# Mutating a minibinder, round by round

Our target is the dinitrogenase iron-molybdenum cofactor biosynthesis domain-containing protein from Ignavibacterium.

Its sequence is: MKVAVHTTDGGKHIANPFVRTGGFLVYDVDEWQIKNCHYCPDKTLDQLIEAKDIAEWDAIISRGLPKEIKTQLEQMGKEVMITFSDSPQNALRAYLSNKMQEEMIH

The 85-residue minibinder we start from is: MMTPEEAYEYIKKNMNKPTTANILVEKAEDEDGGKRILYIYFEEEDFEGALRIAVPIKNKEEAKEFVEKIKEIVPNLKVKKTEIV

A model of the two together, with the target as the first chain:
């Protein structure tokens, strides 16, 4: 599973909700554990959606994004989580905790 | 949490389009001399999410002065709600 976090400062901080620049810290998650992460620099969601470069991504975590963009991502089958956290890892853990609870229950 | 000066510079660099703000000043703890935290939530109607800024301040007067500085640098800022406790 790939979870992408919109970040600034080379992936150190989750981007300001009104900033569309920066890049994405992409986590590879398997069995509810972080297996790898890599940074995808100098990309905006508008560019990625138009080019469909996010085909491999299952979820996007952000502090905020335009409603139109969120709708487009959801129409592409992506989950979108909105957070107040500045920490990519803390936001990812919250997302995974919620998702595990929903998917592990019969 | 940022100092007032750090928060001012952050807002100046990063806030070019917010249309509304909600301002909350809370008293953090009485045991430690009654510290206060100013929270500013910047919102837009066509937008999911809000920018929350948390700034430690000494008193209500410092909070008001900080808000006036922010109004000068954020274009078309409308303060929707202010609550100072």
């Amino acid at each position: 599973m790939k979870v992408a976090v919109h970040t600034t400062d080379g992936g150190k901080h989750i981007a300001n909700p009104f900033v569309r620049t920066g890049g994405f810290l992409v986590y590879d998650v398997d069995e509810w554990q972080i297996k790898n992460c890599h940074y995808c620099p100098d990309k905006t969601l508008d560019q990625l959606i138009e080019a469909k470069d996010i085909a491999e991504w299952d979820a996007i975590i952000s502090r905020g994004l335009p409603k139109e963009i969120k709708t487009q991502l959801e129409q592409m089958g992506k989950e979108v989580m909105i957070t107040f956290s500045d920490s990519p890892q803390n936001a990812l853990r919250a997302y995974l905790s919620n998702k595990m609870q929903e998917e592990m229950i019969h | 949490m940022m100092t007032p000066e750090e928060a001012y510079e952050y807002i100046k660099k990063n806030m070019n389009k917010p249309t509304t703000a909600n301002i909350l000043v809370e008293k953090a703890e009485d045991e430690d001399g009654g510290k206060r935290i100013l929270y500013i939530y910047f919102e837009e109607e066509d937008f999911e999410g809000a920018l929350r800024i948390a700034v430690p301040i000494k008193n209500k007067e410092e909070a008001k002065e900080f808000v006036e500085k922010i109004k000068e640098i954020v274009p078309n800022l409308k303060v929707k709600k202010t609550e100072i406790v």

Every structure and every effect on binding that follows comes from computed models of the complex, and none is measured.

## Round 1: E48->V and A50->W

The starting design is our first reference, the best design so far. We try E48->V and A50->W, both in the binder's third strand, and the modelled interaction gets weaker.

In the reference, E48 makes a backbone-to-backbone hydrogen bond with target L65 and rests against target K67, K70 and I82. A50 only grazes target P17, R63 and F84. The mutant cannot be placed reliably, so we cannot tell whether the lost charge or the added bulk is responsible.

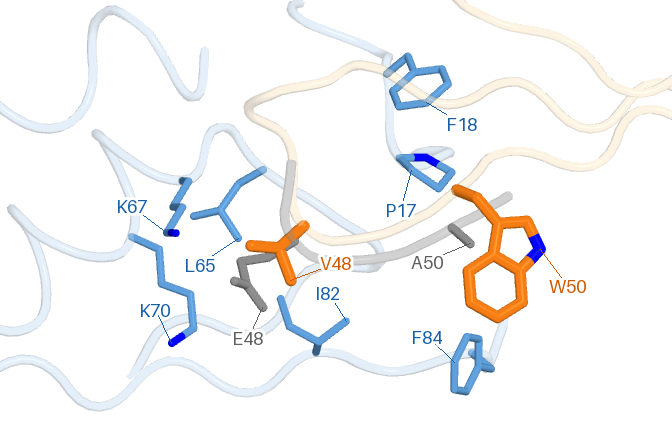
E48->V and A50->W, with old side chains gray, new ones orange, and target residues including P17, K67, K70 and F84 blue. Only one of the repeated predictions is pictured each time, with dashes for its possible hydrogen bonds; only those that persist from model to model count as bonds in the text.

## Round 2: E48->V and R52->W

Next we pair E48->V with R52->W, further along the same strand. Computed binding goes down.

The original R52 lies against target F84. A tryptophan could in principle stack on that ring, but no dependable arrangement of the two proteins emerges. Suspicion falls on the valine shared with round 1, although each time it comes with a bulky partner.

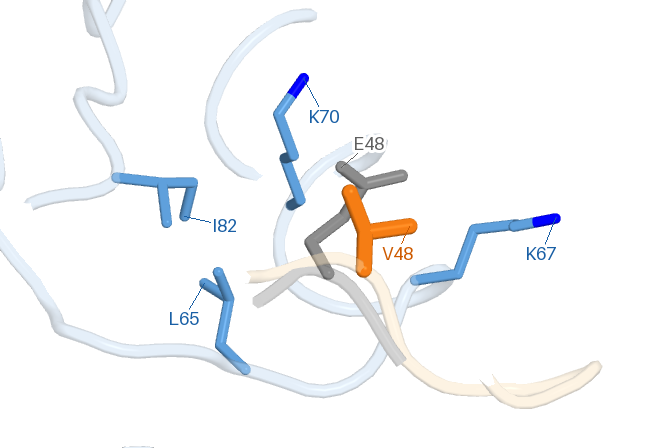
E48->V beside target L65, K67, K70 and I82.

## Round 3: E48->R

With E48->R alone, the modelled interaction weakens.

The binder's placement is again uncertain, but now a single mutation is responsible. Remember that the glutamate sits by two target lysines, K67 and K70. Valine removes its negative charge and arginine reverses it, so a reasonable inference is that this positive patch prefers an acidic neighbour. We keep E48.

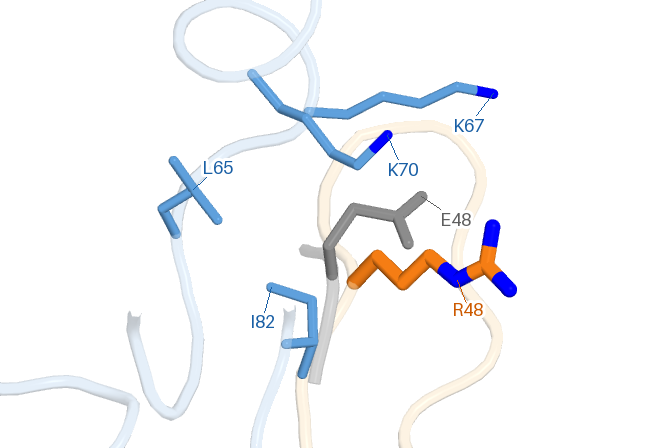
E48->R with target L65, K67, K70 and I82.

## Round 4: F47->Y and A50->E

Still in the third strand, F47->Y and A50->E together leave computed binding about the same.

Binder F47 nestles among target P17, F18, G64, L65 and P66. Tyrosine keeps all of this packing and adds hydrogen bonds to the backbone of target F18, G64 and L65, while E50 just brushes target P17. Why no gain? Perhaps the new bonds only repay the cost of taking a hydroxyl out of water, or perhaps the mutations offset each other.

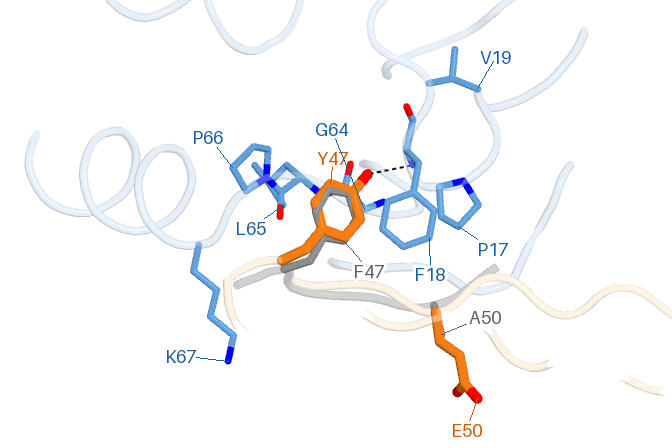
F47->Y and A50->E among target residues including P17, F18, G64, L65 and P66.

## Round 5: E44->V and L51->Q

Now we make E44->V in the second strand and L51->Q in the third, and computed binding drops.

Both original side chains touch target F18, and L51 also meets target P17. Those are nonpolar rings, which plausibly suit leucine better than a polar amide. But the mutant has no trustworthy docked structure, and we cannot separate the two mutations.

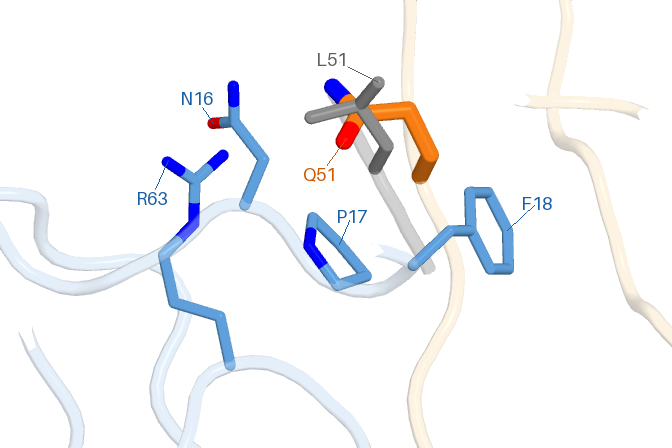
L51->Q near target N16, P17, F18 and R63.

## Round 6: F47->Y and R52->K

Combining F47->Y with R52->K makes no real difference to the modelled interaction.

Y47 repeats the packing and hydrogen bonds of round 4, and K52 leans on target F84 as the arginine does. Both are long, flexible and positively charged, which may be why the exchange is tolerated. Neither mutation is kept.

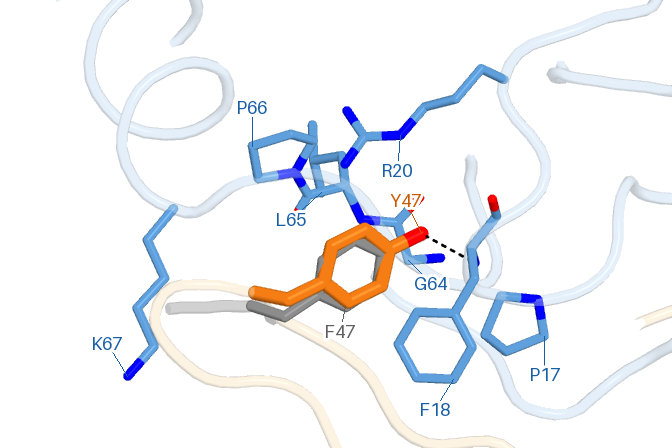
F47->Y with nearby target residues, including P17, F18, G64 and L65.

## Round 7: A50->I and L51->Q

When we mutate two neighbours, A50->I and L51->Q, the modelled interaction becomes weaker.

Isoleucine puts a branched side chain where alanine lightly touches the target, and glutamine again replaces the leucine on target P17 and F18. The complex is too uncertain for us to read new contacts. Both designs containing Q51 lose ground, which is suggestive, though neither tests it alone.

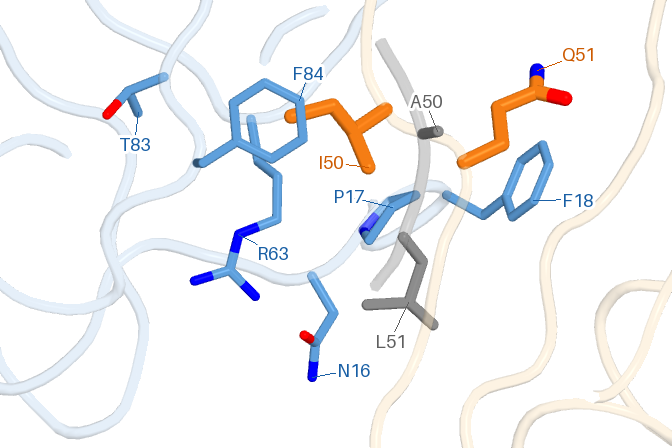
A50->I and L51->Q facing target residues including P17, F18, R63 and F84.

## Round 8: F47->Y and K81->E

This time F47->Y comes with K81->E, in the binder's fifth strand. Computed binding is essentially unchanged.

Position 81 has no persistent contact with the target as either residue. Y47 once more bonds to the backbone of target F18, G64 and L65. Notice that extra hydrogen bonds in a model need not mean a better design.

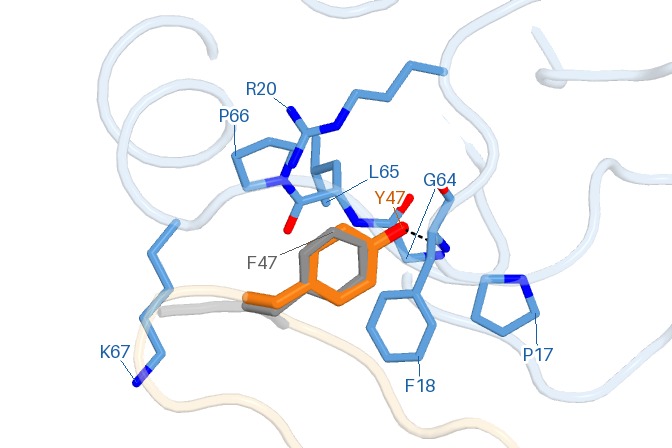
F47->Y alongside target residues including F18, G64, L65 and P66.

## Round 9: L51->I

The single mutation L51->I lowers computed binding.

Isoleucine matches leucine in size and is also hydrophobic, but it branches closer to the backbone. That is enough to leave the binder without a convincing placement. The fit against target P17 and F18 therefore seems to depend on shape as well as hydrophobicity. Our reference is still the starting design.

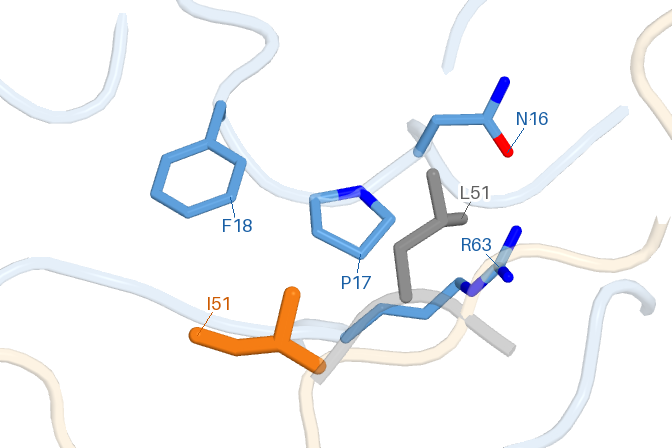
L51->I next to target N16, P17, F18 and R63.

## Round 10: E44->K

We reverse a charge in the second strand with E44->K, and the modelled interaction gets stronger.

Glutamate and lysine both lie against target F18, so the contacts do not explain the gain. Lysine's longer hydrocarbon stretch and positive charge may suit an aromatic ring better, but that is conjecture. The K44 design becomes the reference.

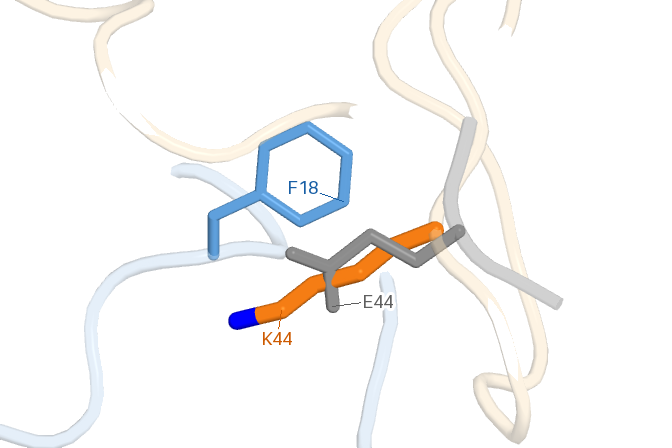
E44->K beside target F18.

## Round 11: A28->S and E29->K

In a binder loop we make A28->S and E29->K. Computed binding stays roughly level.

Neither position engages the target consistently, before or after, so the added hydroxyl and reversed charge presumably have little to act on. The reference stays as it is.

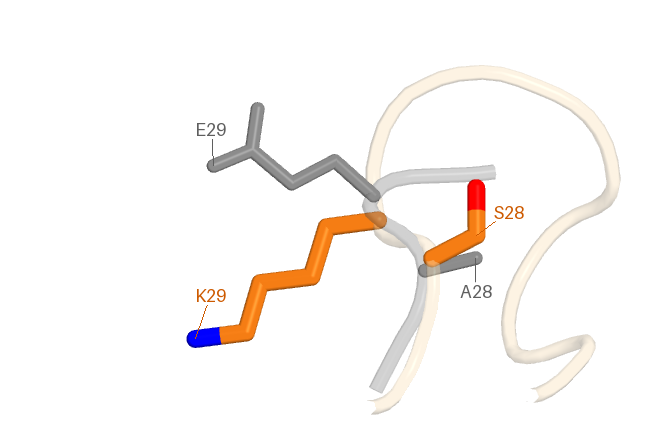
A28->S and E29->K, with no target residue near enough to be drawn.

## Round 12: N14->L and F47->Y

With N14->L in the first helix and F47->Y in the third strand, computed binding goes up.

Binder N14 only skims target N16, and L14 has no lasting contact at all. Y47 sits against target F18, L65 and P66, and here it hydrogen-bonds to target R20. That bond might help, or leucine might steady the helix. Earlier designs with Y47 show no gain, and they also lack K44, so we cannot assign the credit. Both mutations join K44 in the reference.

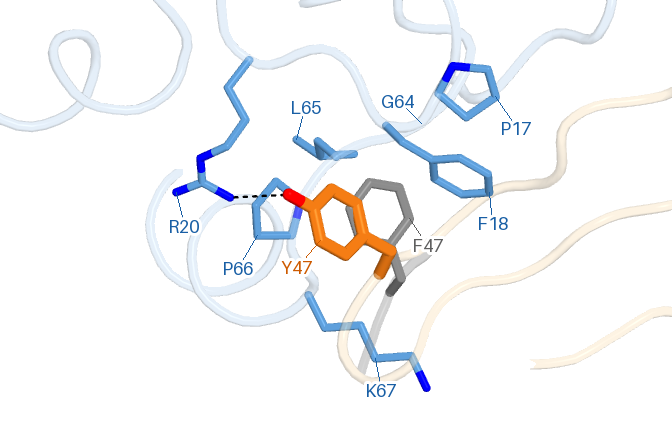
F47->Y amid target residues including F18, R20, L65 and P66.

## Round 13: K44->Q

On its own, K44->Q weakens the modelled interaction.

Glutamine still touches target F18, and the differences appear elsewhere. Binder P18 loses contact with target F18, and binder Y41 with target F84. Y47 trades its bond to target R20 for bonds to the backbone of target F18 and G64, while binder Y10 gains packing against target N16. The lost packing may outweigh these gains. We keep K44.

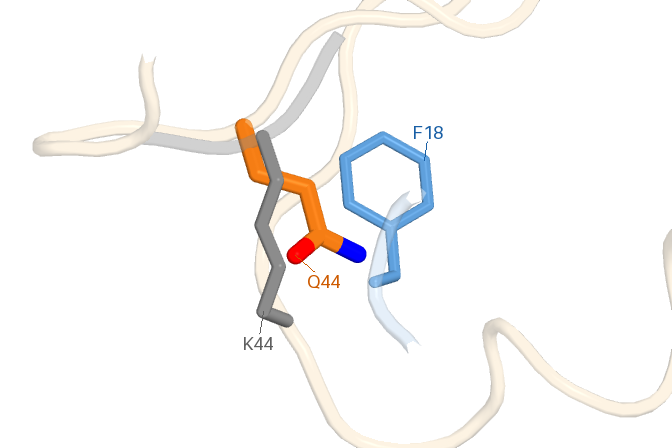
K44->Q next to target F18.

## Round 14: P18->L and A50->Y

Here we combine P18->L, in a binder loop, with A50->Y. Computed binding falls.

Leucine preserves the proline's contact with target F18, and Y50 presses on target F84, which alanine hardly reaches. Meanwhile, binder F42 comes away from target F18. Added bulk at either site may disturb the neighbouring fit, or the loop may miss proline's rigidity.

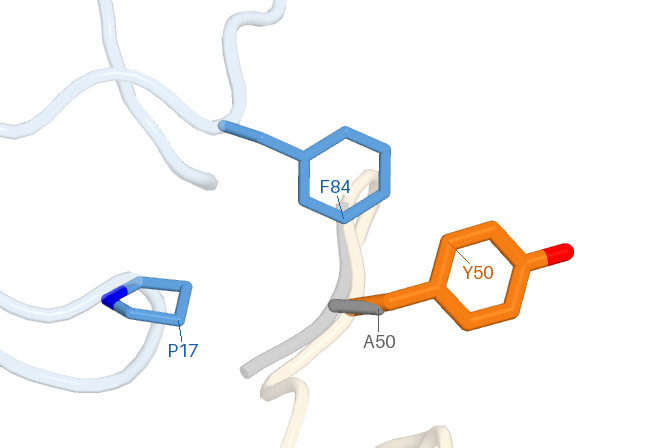
A50->Y with target P17 and F84.

## Round 15: K44->Q and R52->P

We now pair K44->Q with R52->P, and the modelled interaction gets far stronger.

Q44 leaves target F18 and makes a backbone hydrogen bond to target K67. P52 keeps the arginine's contact with target F84 and also reaches target R63. Elsewhere, binder L14, Y39 and F42 gain packing on target F18, F84 and P17, respectively. In exchange, binder P18 leaves target F18, Y47 loses its bond to target R20, and E48 stops packing against target K70.

This design differs from that of round 13 only by the proline, so P52 makes the difference, at least alongside Q44. Its compact, rigid ring may let the strand seat more snugly. Both mutations enter the reference.

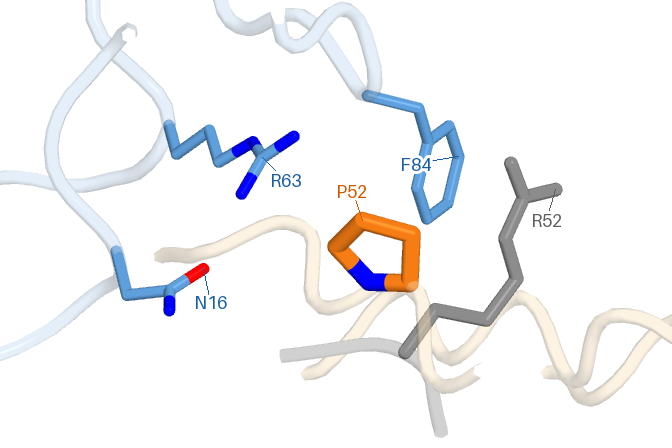
R52->P near target N16, R63 and F84.

## Round 16: Y39->I and L51->V

Two side chains shrink, through Y39->I in the second strand and L51->V in the third. Down goes computed binding.

I39 still meets target F84 and V51 still meets target P17, while binder E48 shifts its packing from target K67 to K70. The smaller residues may cover their partners less well. Valine also branches near the backbone, like the isoleucine of round 9, but either mutation could be the cause.

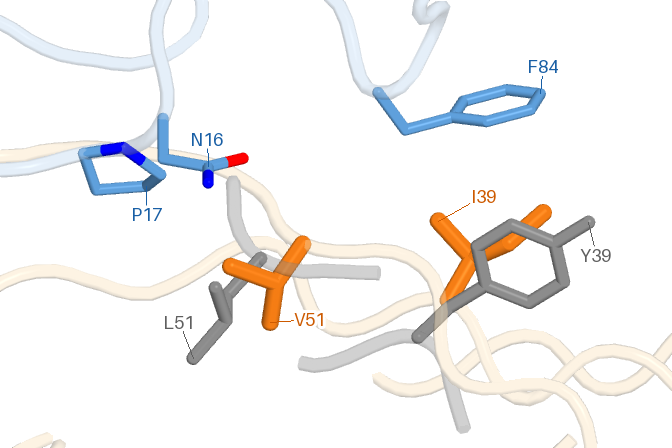
L51->V and Y39->I with target N16, P17 and F84.

## Round 17: P52->Q

After P52->Q, the modelled interaction is much weaker.

Glutamine holds on to target F84 but loses target R63. Binder Y39, F42 and E43 also lose their packing on target F84, P17 and K67, respectively. New contacts from E48 to target K70 and from L51 to target F18 do not compensate. This supports the idea that proline positions a wider stretch of the interface.

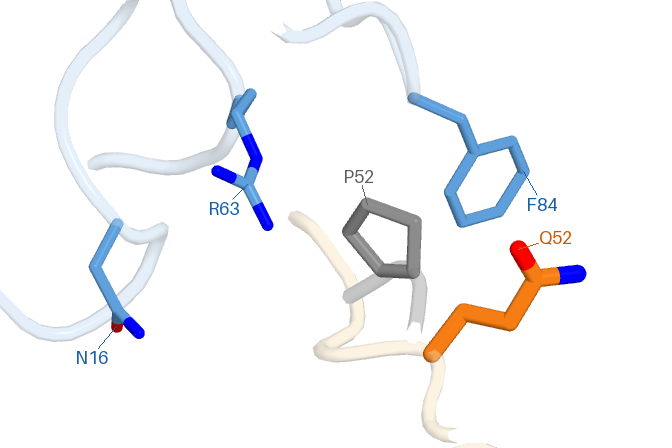
P52->Q beside target N16, R63 and F84.

## Round 18: A50->L

We enlarge one side chain with A50->L, and computed binding drops sharply.

In this reference, A50 makes a backbone-to-backbone hydrogen bond with target R63 and lies against target F84. Leucine retains both, but binder P52 loses target F84, and E48 moves its packing from target K67 to K70. Leucine probably crowds the proline away from its partner. That fits the earlier rounds, where no design with a larger residue at position 50 improves.

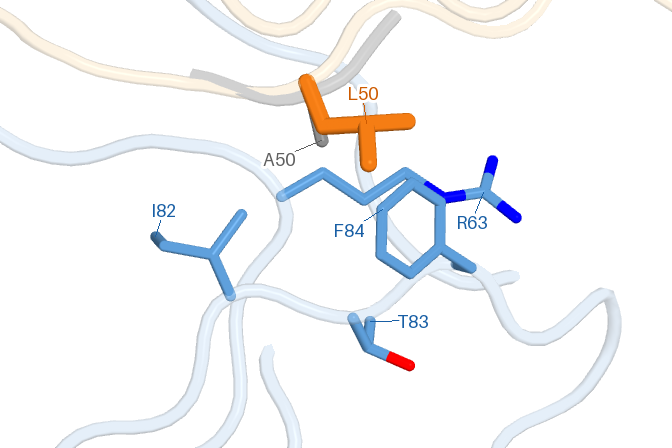
A50->L facing target R63, I82, T83 and F84.

## Round 19: E45->I and L51->Y

Putting E45->I in a binder loop and L51->Y in the third strand makes the modelled interaction far weaker.

In the reference, E45 has only glancing contact with target K67, and L51 rests on target P17. The mutant cannot be positioned with any confidence. Tyrosine may be too large for the leucine's space, or losing an acid near the lysine may matter.

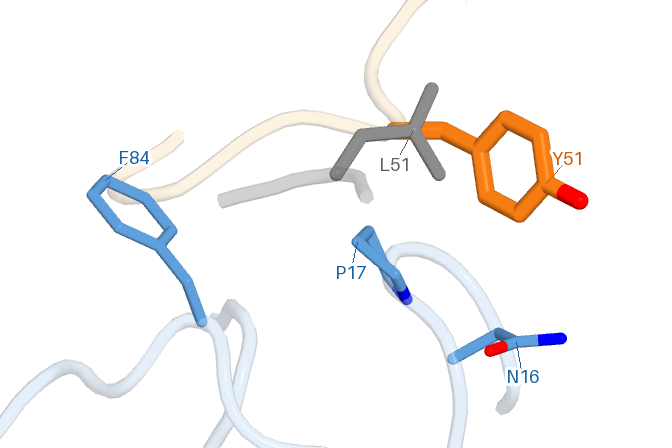
L51->Y near target N16, P17 and F84.

## What this target wants from a binder

The best design is the one from round 15, carrying N14->L, E44->Q, F47->Y and R52->P. Its computed binding is far stronger than that of the starting design, and its interface is predicted with confidence.

Its sequence is: MMTPEEAYEYIKKLMNKPTTANILVEKAEDEDGGKRILYIYFEQEDYEGALPIAVPIKNKEEAKEFVEKIKEIVPNLKVKKTEIV

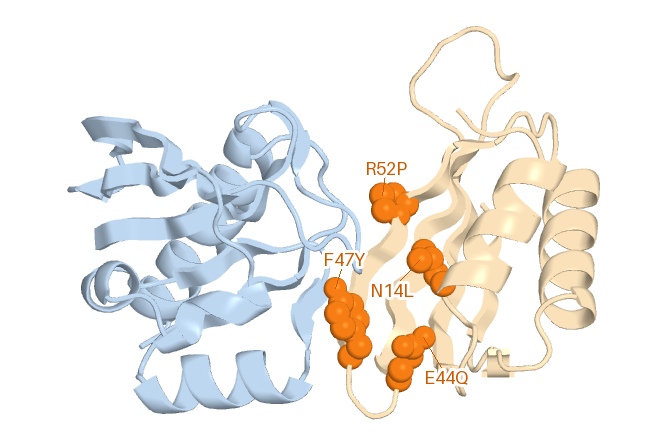
The whole final complex, with the target pale blue, the binder pale orange, and side chains that differ from the start as orange spheres.

The predictions favor a binder whose third strand and preceding loop pair with the target's backbone: D46 with target K67, E48 with target L65, and A50 with target R63. At position 47 they favor an aromatic ring among target P17, F18, G64, L65 and P66. Tyrosine adds hydrogen bonds there, though its separate benefit is unproven. At 48 they favor glutamate, which ends up in a salt bridge with target K70, while binder E43 forms one with target K67.

Further along, the preferred pattern is a small alanine at 50, a leucine at 51 against target P17, and a proline at 52 against target R63 and F84. Around these, binder L14 and F42 cover target F18, Y39 meets target F84, and Y41 meets target I82. Position 44 depends on context: lysine does best alongside R52, while the best design has glutamine alongside P52.

The models argue against a positive charge at 48, extra bulk at 50, a differently shaped side chain at 51, and giving up the proline at 52. Mutations away from the interface offer no clear predicted gain by themselves, and a mutation that keeps its own contacts can still weaken the modelled interaction when its neighbours lose theirs.